# Fitting a helical minibinder to an archaeal PLD phosphodiesterase domain

A surface that mixes aromatic rings, aliphatic side chains and charged groups sets a binder two chemical tasks. It must cover the nonpolar patches closely, and it must offer partners to the polar groups that it cuts off from water. The site considered here, on an archaeal PLD phosphodiesterase domain-containing protein, poses both. Nothing below rests on binding measurements; all structures and effects are predicted.

The target sequence is: MHPQDLLETCFSPKGNCAGRVAYWVGRANSSIHILIYSFTLNAIGDALVQAKRRGIDVKIVWDEGNWNATGSEYQKLKNSGIAIRIDHRHGLLHDKVAIIDQHIIITGSFNWSQAANQENRENLVVIDSPAWASAYEQHFQQVWNATTP

The starting binder, of 93 residues, is: SLEKRIKVKEDLVNELAEIANENGNKQLVAAIVLAGSSAFVNPYIKSDKEFFKLQKDIVKEYAKDNPEEAKKLIKVIDKYEKKVEKVVEEEKQ

Structure prediction before any mutation:
Amino acid sequence: MHPQDLLETCFSPKGNCAGRVAYWVGRANSSIHILIYSFTLNAIGDALVQAKRRGIDVKIVWDEGNWNATGSEYQKLKNSGIAIRIDHRHGLLHDKVAIIDQHIIITGSFNWSQAANQENRENLVVIDSPAWASAYEQHFQQVWNATTP
Amino acid sequence: SLEKRIKVKEDLVNELAEIANENGNKQLVAAIVLAGSSAFVNPYIKSDKEFFKLQKDIVKEYAKDNPEEAKKLIKVIDKYEKKVEKVVEEEKQ
Repeated sequence: MHPQDLLETCFSPKGNCAGRVAYWVGRANSSIHILIYSFTLNAIGDALVQAKRRGIDVKIVWDEGNWNATGSEYQKLKNSGIAIRIDHRHGLLHDKVAIIDQHIIITGSFNWSQAANQENRENLVVIDSPAWASAYEQHFQQVWNATTP
Repeated sequence: SLEKRIKVKEDLVNELAEIANENGNKQLVAAIVLAGSSAFVNPYIKSDKEFFKLQKDIVKEYAKDNPEEAKKLIKVIDKYEKKVEKVVEEEKQ
């Protein structure tokens, strides 16, 4: 990885990593593909709804155990027309990954939850690398094609 | 268990990243976090042993100009490797 590929680092609880994810979602121009474990943060859900309204290709694969948890953003996102699939076939989906415009990756330990944003020690990086984005996208497509709505 | 081993690896990545961040070594932070991402994007990591070796190799490369940082981080990695070895040994019983 080259030094210029690193766009940002963020550490919870003080770094407002929720706001950083929402910021990069808001800058998407074509696609946002997501593999997520826990997603209860309204700010990120709202940013994805707005991206969908802009015509961005938003797709989400969600962990089977967490898609309908208390406070889940699932219903809001589904009602907005965002394509969502649940990973029933692969057990635990522990990823917290967003692939933006096929060249930006958001990854780390940061679940998209209030605990991860304000309580837990978490890490998050934003990387601009077509090569890494391609590797993540290949896996995203494999999981996506093995799941159904 | 798989969950116990994942937790140990996540705790390691967080501790390494926090130390590197405190030292201002942003390249090391990014390398640690990316290598510690889920297994689907790290085809080079097929075992716990390879995971810890990769973390050590990253520290040696990105902290080579700061021997005290590298030494401290290697000690942290060794601590967590012992924790995983205990989990694996218990699973064989």

The binder meets the target mainly through its first two helices. Each mutant is built on, and compared with, the best design so far, called the reference. At first this is the starting binder.

## Contacts along the first two helices

The mutation S37N replaces a serine in the binder's second helix that hydrogen-bonds to the target's Thr107 and Tyr136. Once it is made, the binder is predicted to grip the target more loosely than the reference does. The mutant cannot be placed reliably on the target, so its contacts are unknown. Asparagine also forms hydrogen bonds, but its larger amide may not fit where the short hydroxyl does.

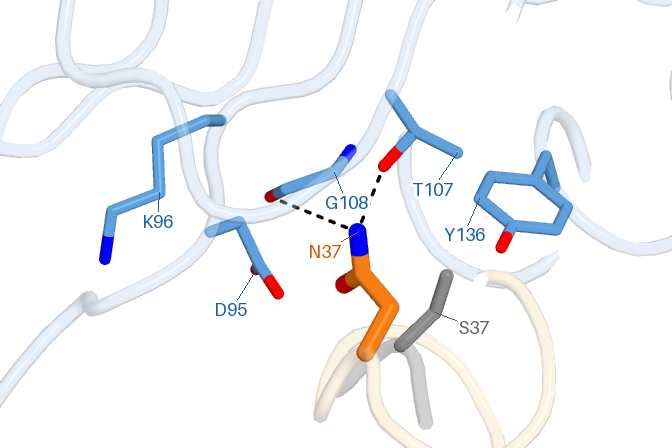
S37N near the target's Thr107, Gly108 and Tyr136, with the old side chain in gray, the new one in orange and target residues in blue. Throughout, dashed lines are the polar contacts of just the one model drawn; the text counts only contacts that most of the models share.

The next mutant combines E10F, K26R and Q27N. The binder's Glu10 hydrogen-bonds to the target's His94, while Lys26 grazes the target's Leu6 and Gln27 rests on its Pro3. Placed in the reference, these mutations shift predicted binding unfavorably. No dependable model of the complex emerges. Phenylalanine cannot keep the hydrogen bond to His94, a plausible cost, although the other mutations may contribute.

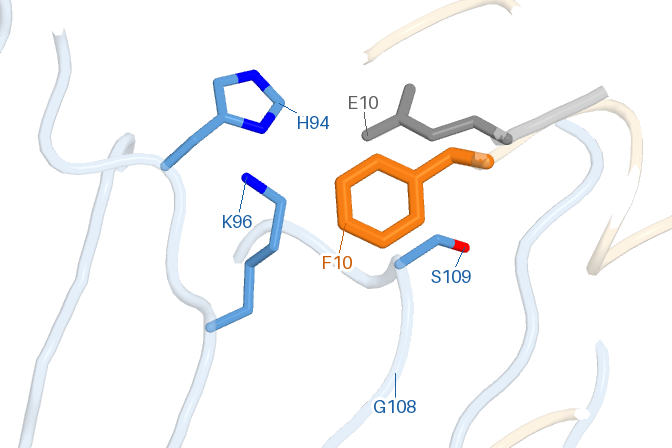
E10F beside the target's His94 and Lys96.

V29F and V33N alter two valines of the second helix. Val29 lightly touches the target's Thr9 and Phe11, and Val33 lies against its Asn123 and Val125. The modelled complex holds together far less tightly than that of the reference, and its geometry is uncertain. The new ring may crowd the interface, or the amide may be poorly accommodated beside the target's Val125.

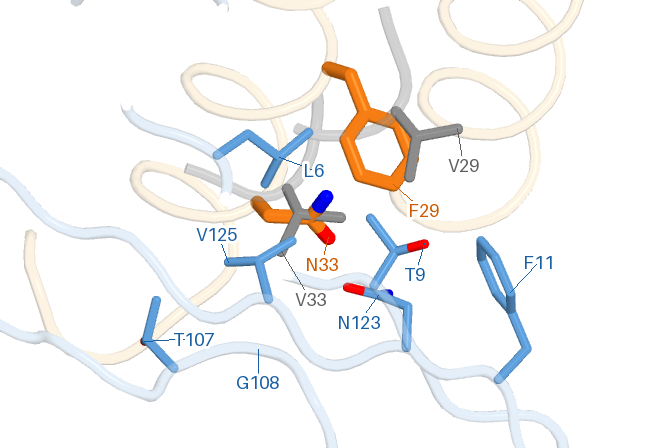
V33N and V29F near the target's Thr9, Phe11, Asn123 and Val125.

V13P, E18K and S37T are made together. The binder's Val13 brushes the target's Asn123, Glu18 lies on the target's Phe11 and forms a salt bridge with its Arg121, and Ser37 has the hydrogen bonds already described. With these mutations, the expected grip is far looser. The binding arrangement is unresolved, and each change is suspect: proline interrupts a helix's backbone hydrogen bonding, lysine brings positive charge toward Arg121, and threonine adds a methyl group beside the hydroxyl.

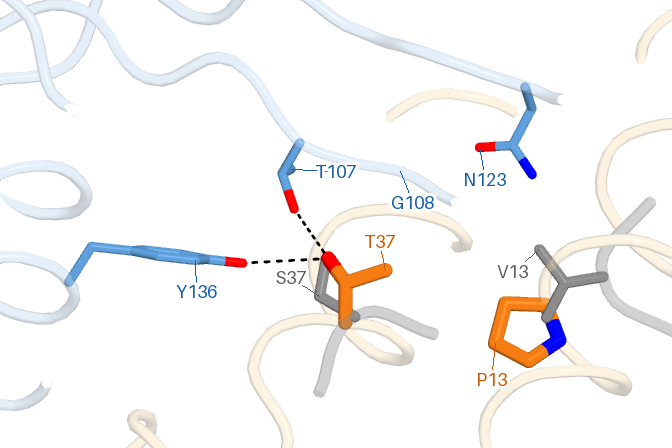
S37T and V13P with the target's Thr107, Asn123 and Tyr136.

N21L and K26I put aliphatic side chains where the binder's Asn21 meets the target's Phe11 and its Lys26 skims the target's Leu6. The pair shifts computed binding strongly in the unfavorable direction. With no trustworthy structure, the cause remains open, but a nonpolar neighbor is evidently no guarantee that a nonpolar replacement will help.

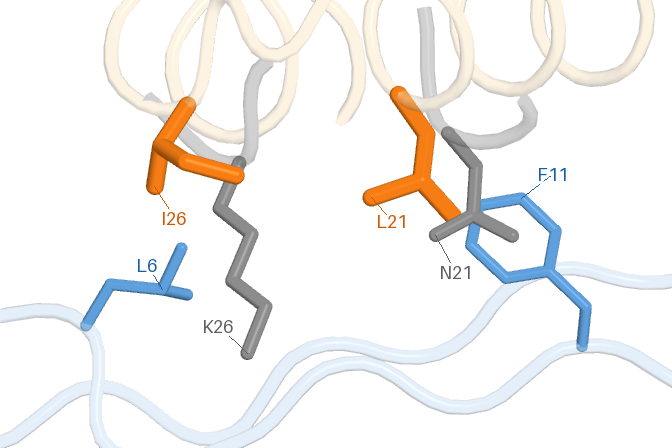
N21L and K26I near the target's Phe11 and Leu6.

A30P replaces a binder alanine that sits against the target's Leu6. This mutant is predicted to bind less tightly than the reference, and its position on the target is ill defined. Proline lacks a backbone amide hydrogen and probably distorts the second helix, which carries much of the interface.

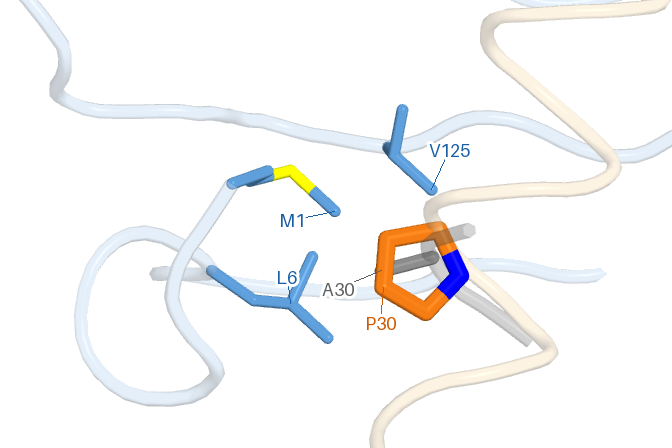
A30P near the target's Met1, Leu6 and Val125.

## The faces toward Val125, Tyr136 and Phe11

V33I and S38Y enlarge two side chains of the second helix. Val33 contacts the target's Asn123 and Val125, whereas Ser38 has no lasting partner. Once both are made, the binder is expected to grip more tightly, and this mutant becomes the reference.

Ile33 keeps the valine's contacts and also reaches the target's Leu124. Tyr38 lies against the target's Trp132, Ala135 and Tyr136, with a backbone hydrogen bond linking it to Tyr136. Elsewhere, the binder's Glu3 meets the target's Leu92, Ser37 trades its bond to Tyr136 for one to the target's Gly108 backbone, and the binder's Phe40 leaves the target's Asp95. Fuller burial of nonpolar surface is the likely benefit, though neither mutation is tested alone.

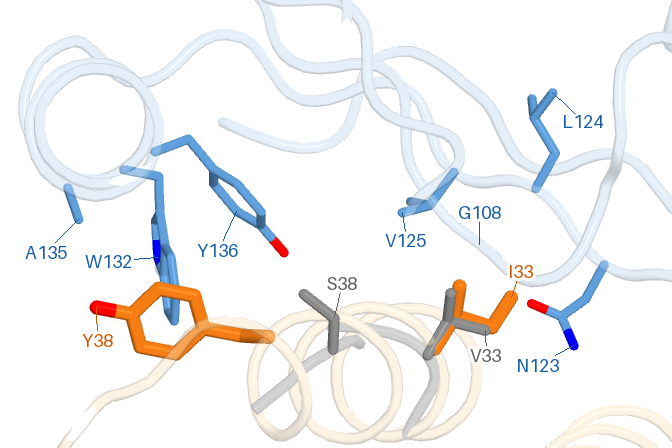
V33I and S38Y with the target's Asn123, Leu124, Val125, Trp132, Ala135 and Tyr136.

A17L enlarges a first-helix alanine that rests on the target's Phe11. In the new reference, it moves predicted binding sharply for the worse, and no reliable docking is found. Leucine suits an aromatic ring chemically, so the likely problem is size: there may be room for little more than a methyl group.

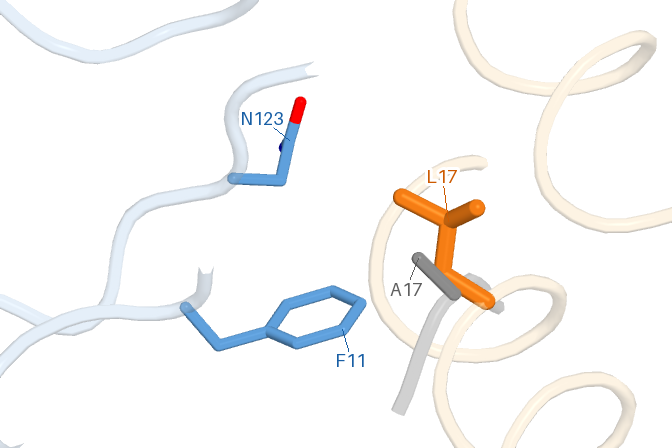
A17L beside the target's Phe11 and Asn123.

The next mutant carries I33T, Y38S and Y80H. Ile33 and Tyr38 make the contacts just described, while Tyr80, in the binder's fourth helix, has no steady contact with the target. The complex is computed to be less tight than that of the reference.

Thr33 hydrogen-bonds to the target's Asn123 and still touches Val125, but no longer Leu124. Ser38 only grazes the target's Asp95, and His80 remains uninvolved. Nearby contacts rearrange, with the binder's Asn14 switching a hydrogen bond from Asn123 to the target's Ser109. The new polar contacts apparently do not repay the lost nonpolar packing, although the mutations cannot be weighed separately.

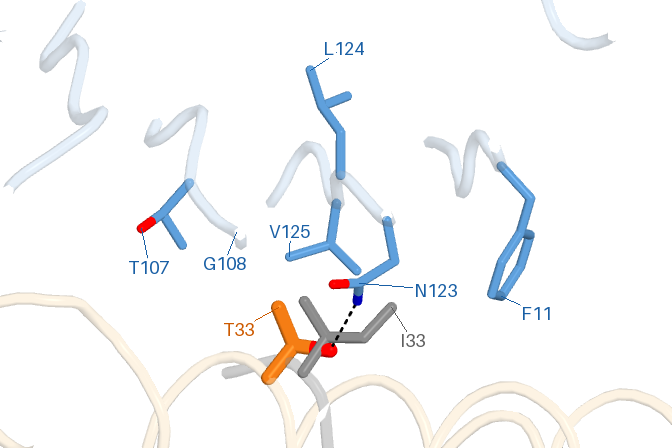
I33T near the target's Asn123, Leu124 and Val125.

## The first helix and the helices behind the interface

I6E and Y62F change the binder's Ile6, which leans on the target's His94, and its Tyr62, which just reaches the target's Met1. With both in place, the predicted grip is looser. Glu6 scarcely touches His94, and Phe62 makes no persistent contact. Either poorer coverage of the histidine ring or removal of the tyrosine hydroxyl could be responsible.

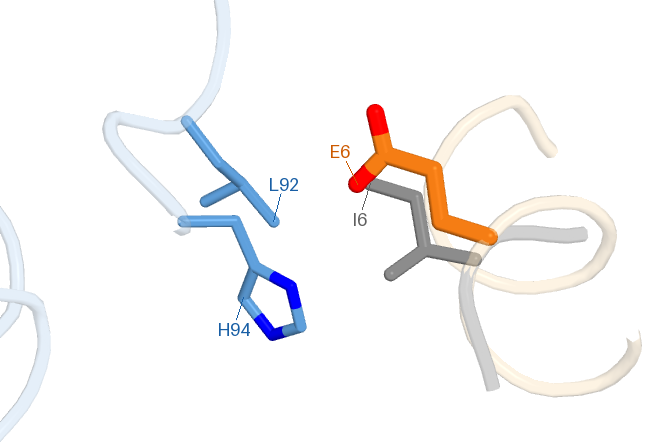
I6E beside the target's Leu92 and His94.

N14E replaces a binder asparagine that touches the target's Glu122 and hydrogen-bonds to the Arg121 backbone and to both the backbone and side chain of Asn123. The mutation shifts computed binding favorably and is carried forward. Glu14 retains the bonds to Asn123 and lies along Arg121 and Glu122, giving up the bond to the Arg121 backbone. Its extra length, or its negative charge near the arginine, may account for the gain, although no salt bridge appears.

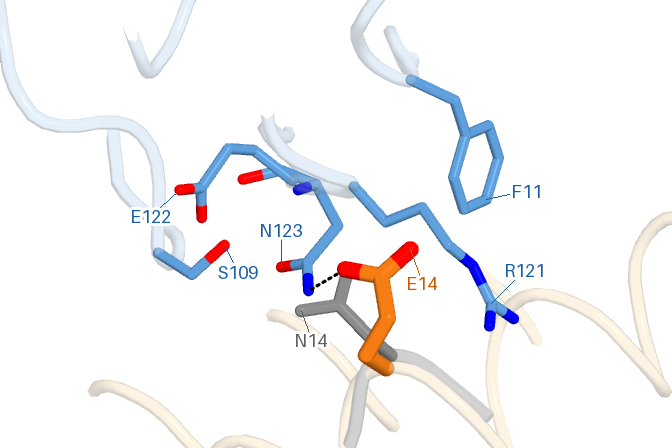
N14E with the target's Arg121, Glu122 and Asn123.

Q55L, D65E and V84L lie in the binder's third helix, a loop and the fourth helix, respectively, and none of the original residues has a steady target contact. The mutant is predicted to bind more tightly and becomes the reference. The new side chains also stay clear of the target, while the binder's Ser37 returns from the target's Gly108 backbone to Tyr136. These contacts do not explain the gain. Leucine favors helices and might steady the fold, but that is conjecture.

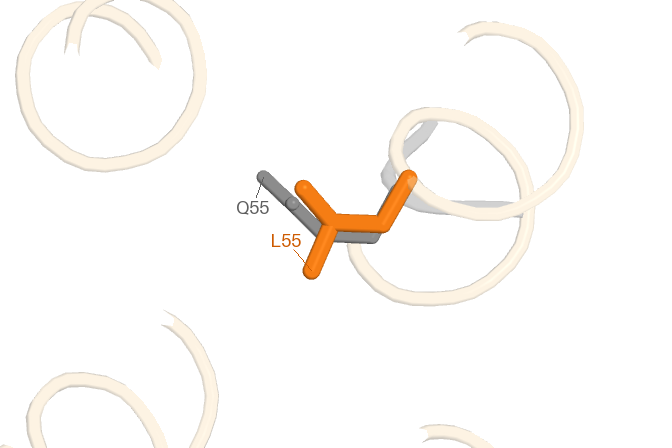
Q55L, with no target residue close enough to be drawn.

## Around Phe11, His94 and Arg121 of the target

A17S, N21Y and A30E are introduced together. The binder's Ala17 and Asn21 both contact the target's Phe11, and Ala30 sits against the target's Met1 and Leu6. After these mutations, the binder is expected to hold on far more loosely, and the modelled complex is too uncertain to interpret. A hydroxyl, a bulky ring and a charge all arrive at largely nonpolar surfaces, and any of them could fit badly.

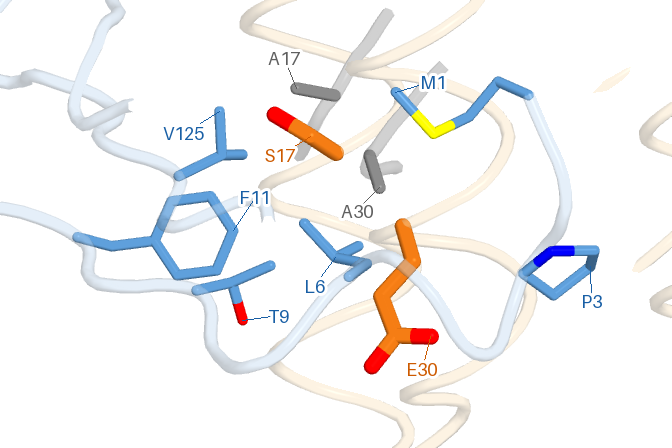
A30E and A17S near the target's Met1, Leu6 and Phe11.

E18Y replaces the binder glutamate that lies on the target's Phe11 and pairs with its Arg121. It shifts predicted binding unfavorably. Tyr18 makes only glancing contact with either residue. The binder's Glu14 also loses its bond to the target's Asn123 backbone, and Tyr38 parts from the target's Ala135. The ring seems unable to replace either the charge or the fit of glutamate.

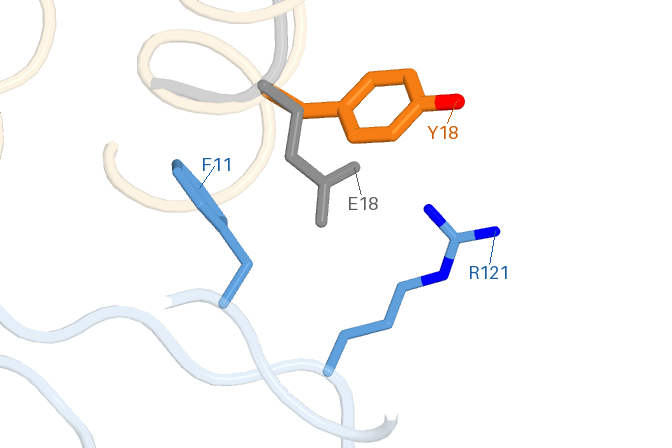
E18Y beside the target's Phe11 and Arg121.

E10S and Y62P come next. In the present reference, Glu10 hydrogen-bonds to the target's His94 and forms a salt bridge with its Lys96, while Tyr62 hydrogen-bonds to the target's Met1 backbone. The resulting complex is computed to be far less tight. Neither new residue keeps a steady contact, and the binder's Glu18, Val29 and Ile33 slip off the target's Phe11, Thr9 and Leu124, respectively. Serine is probably too short to bridge the gap, and proline may also deform the third helix.

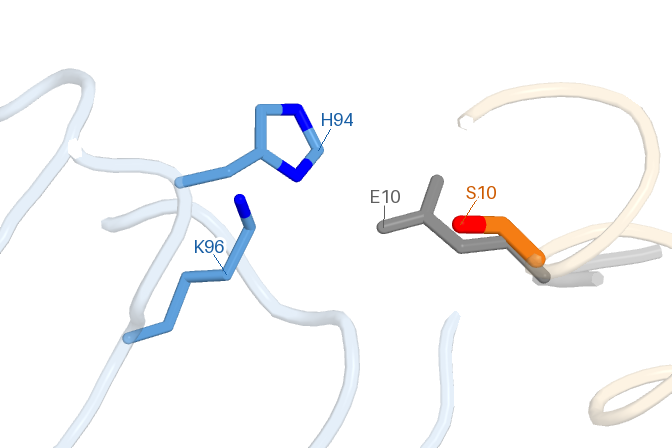
E10S near the target's His94 and Lys96.

E18D keeps the charge of the binder's Glu18, which touches the target's Phe11 and pairs with its Arg121, but removes one methylene group. Once it is made, the predicted grip is far looser. Asp18 preserves the salt bridge yet loses contact with Phe11, and the binder's Tyr38 again leaves the target's Ala135. Charge alone thus appears insufficient. Glutamate probably serves by covering the ring while reaching the arginine, and it is also the better helix former.

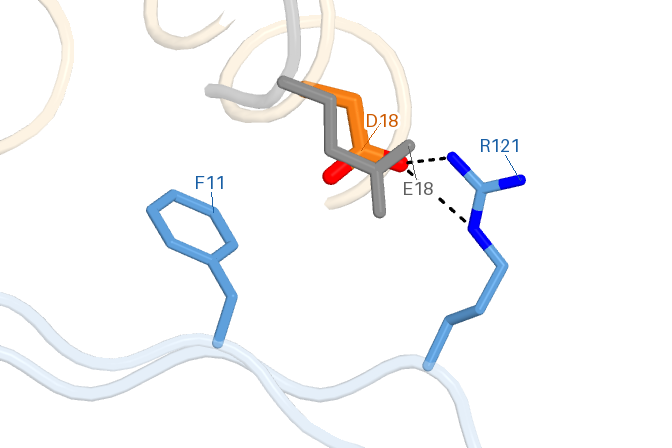
E18D beside the target's Phe11 and Arg121.

## What the target asks of a binder

The best design carries N14E, V33I, S38Y, Q55L, D65E and V84L. It is predicted to bind far better than the starting binder, and its interface is modelled with confidence.

Its sequence is: SLEKRIKVKEDLVEELAEIANENGNKQLVAAIILAGSYAFVNPYIKSDKEFFKLLKDIVKEYAKENPEEAKKLIKVIDKYEKKLEKVVEEEKQ

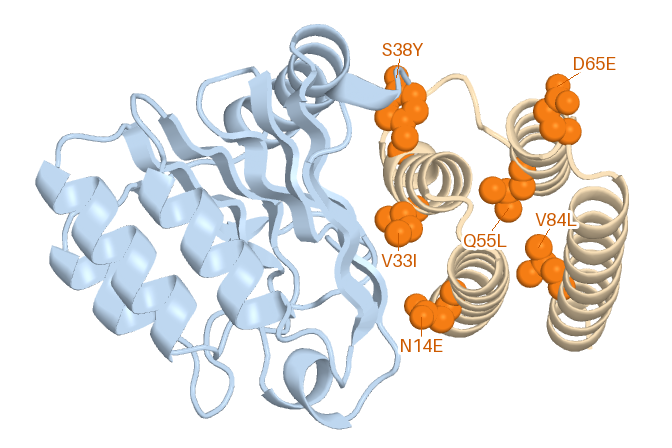
The whole final complex, with the target in pale blue, the binder in pale orange and the side chains that differ from the start as orange spheres.

On the binder's first helix, the predictions favor glutamates: Glu10 toward the target's His94 and Lys96, Glu14 toward its Arg121 and Asn123, and Glu18 spanning its Phe11 and Arg121. Between them, a small Ala17 suits the approach to Phe11.

On the second helix, they favor Ala30 against the target's Leu6, nonpolar Ile33 over its Leu124 and Val125, a compact Ser37 hydroxyl for its Thr107 and Tyr136, and aromatic Tyr38 against its Trp132 and Tyr136. Support for Glu10, Ile33 and Tyr38 comes only from combined mutations, as does that for keeping Ile6, Asn21 and Tyr62 at the margins.

The predictions disfavor proline within the contacting helices, extra bulk at binder positions 17 and 37, polar replacements at 33, and shortening or neutralizing the glutamate at 18. A side chain here appears to need the length and shape that fit its site as much as the matching charge or polarity.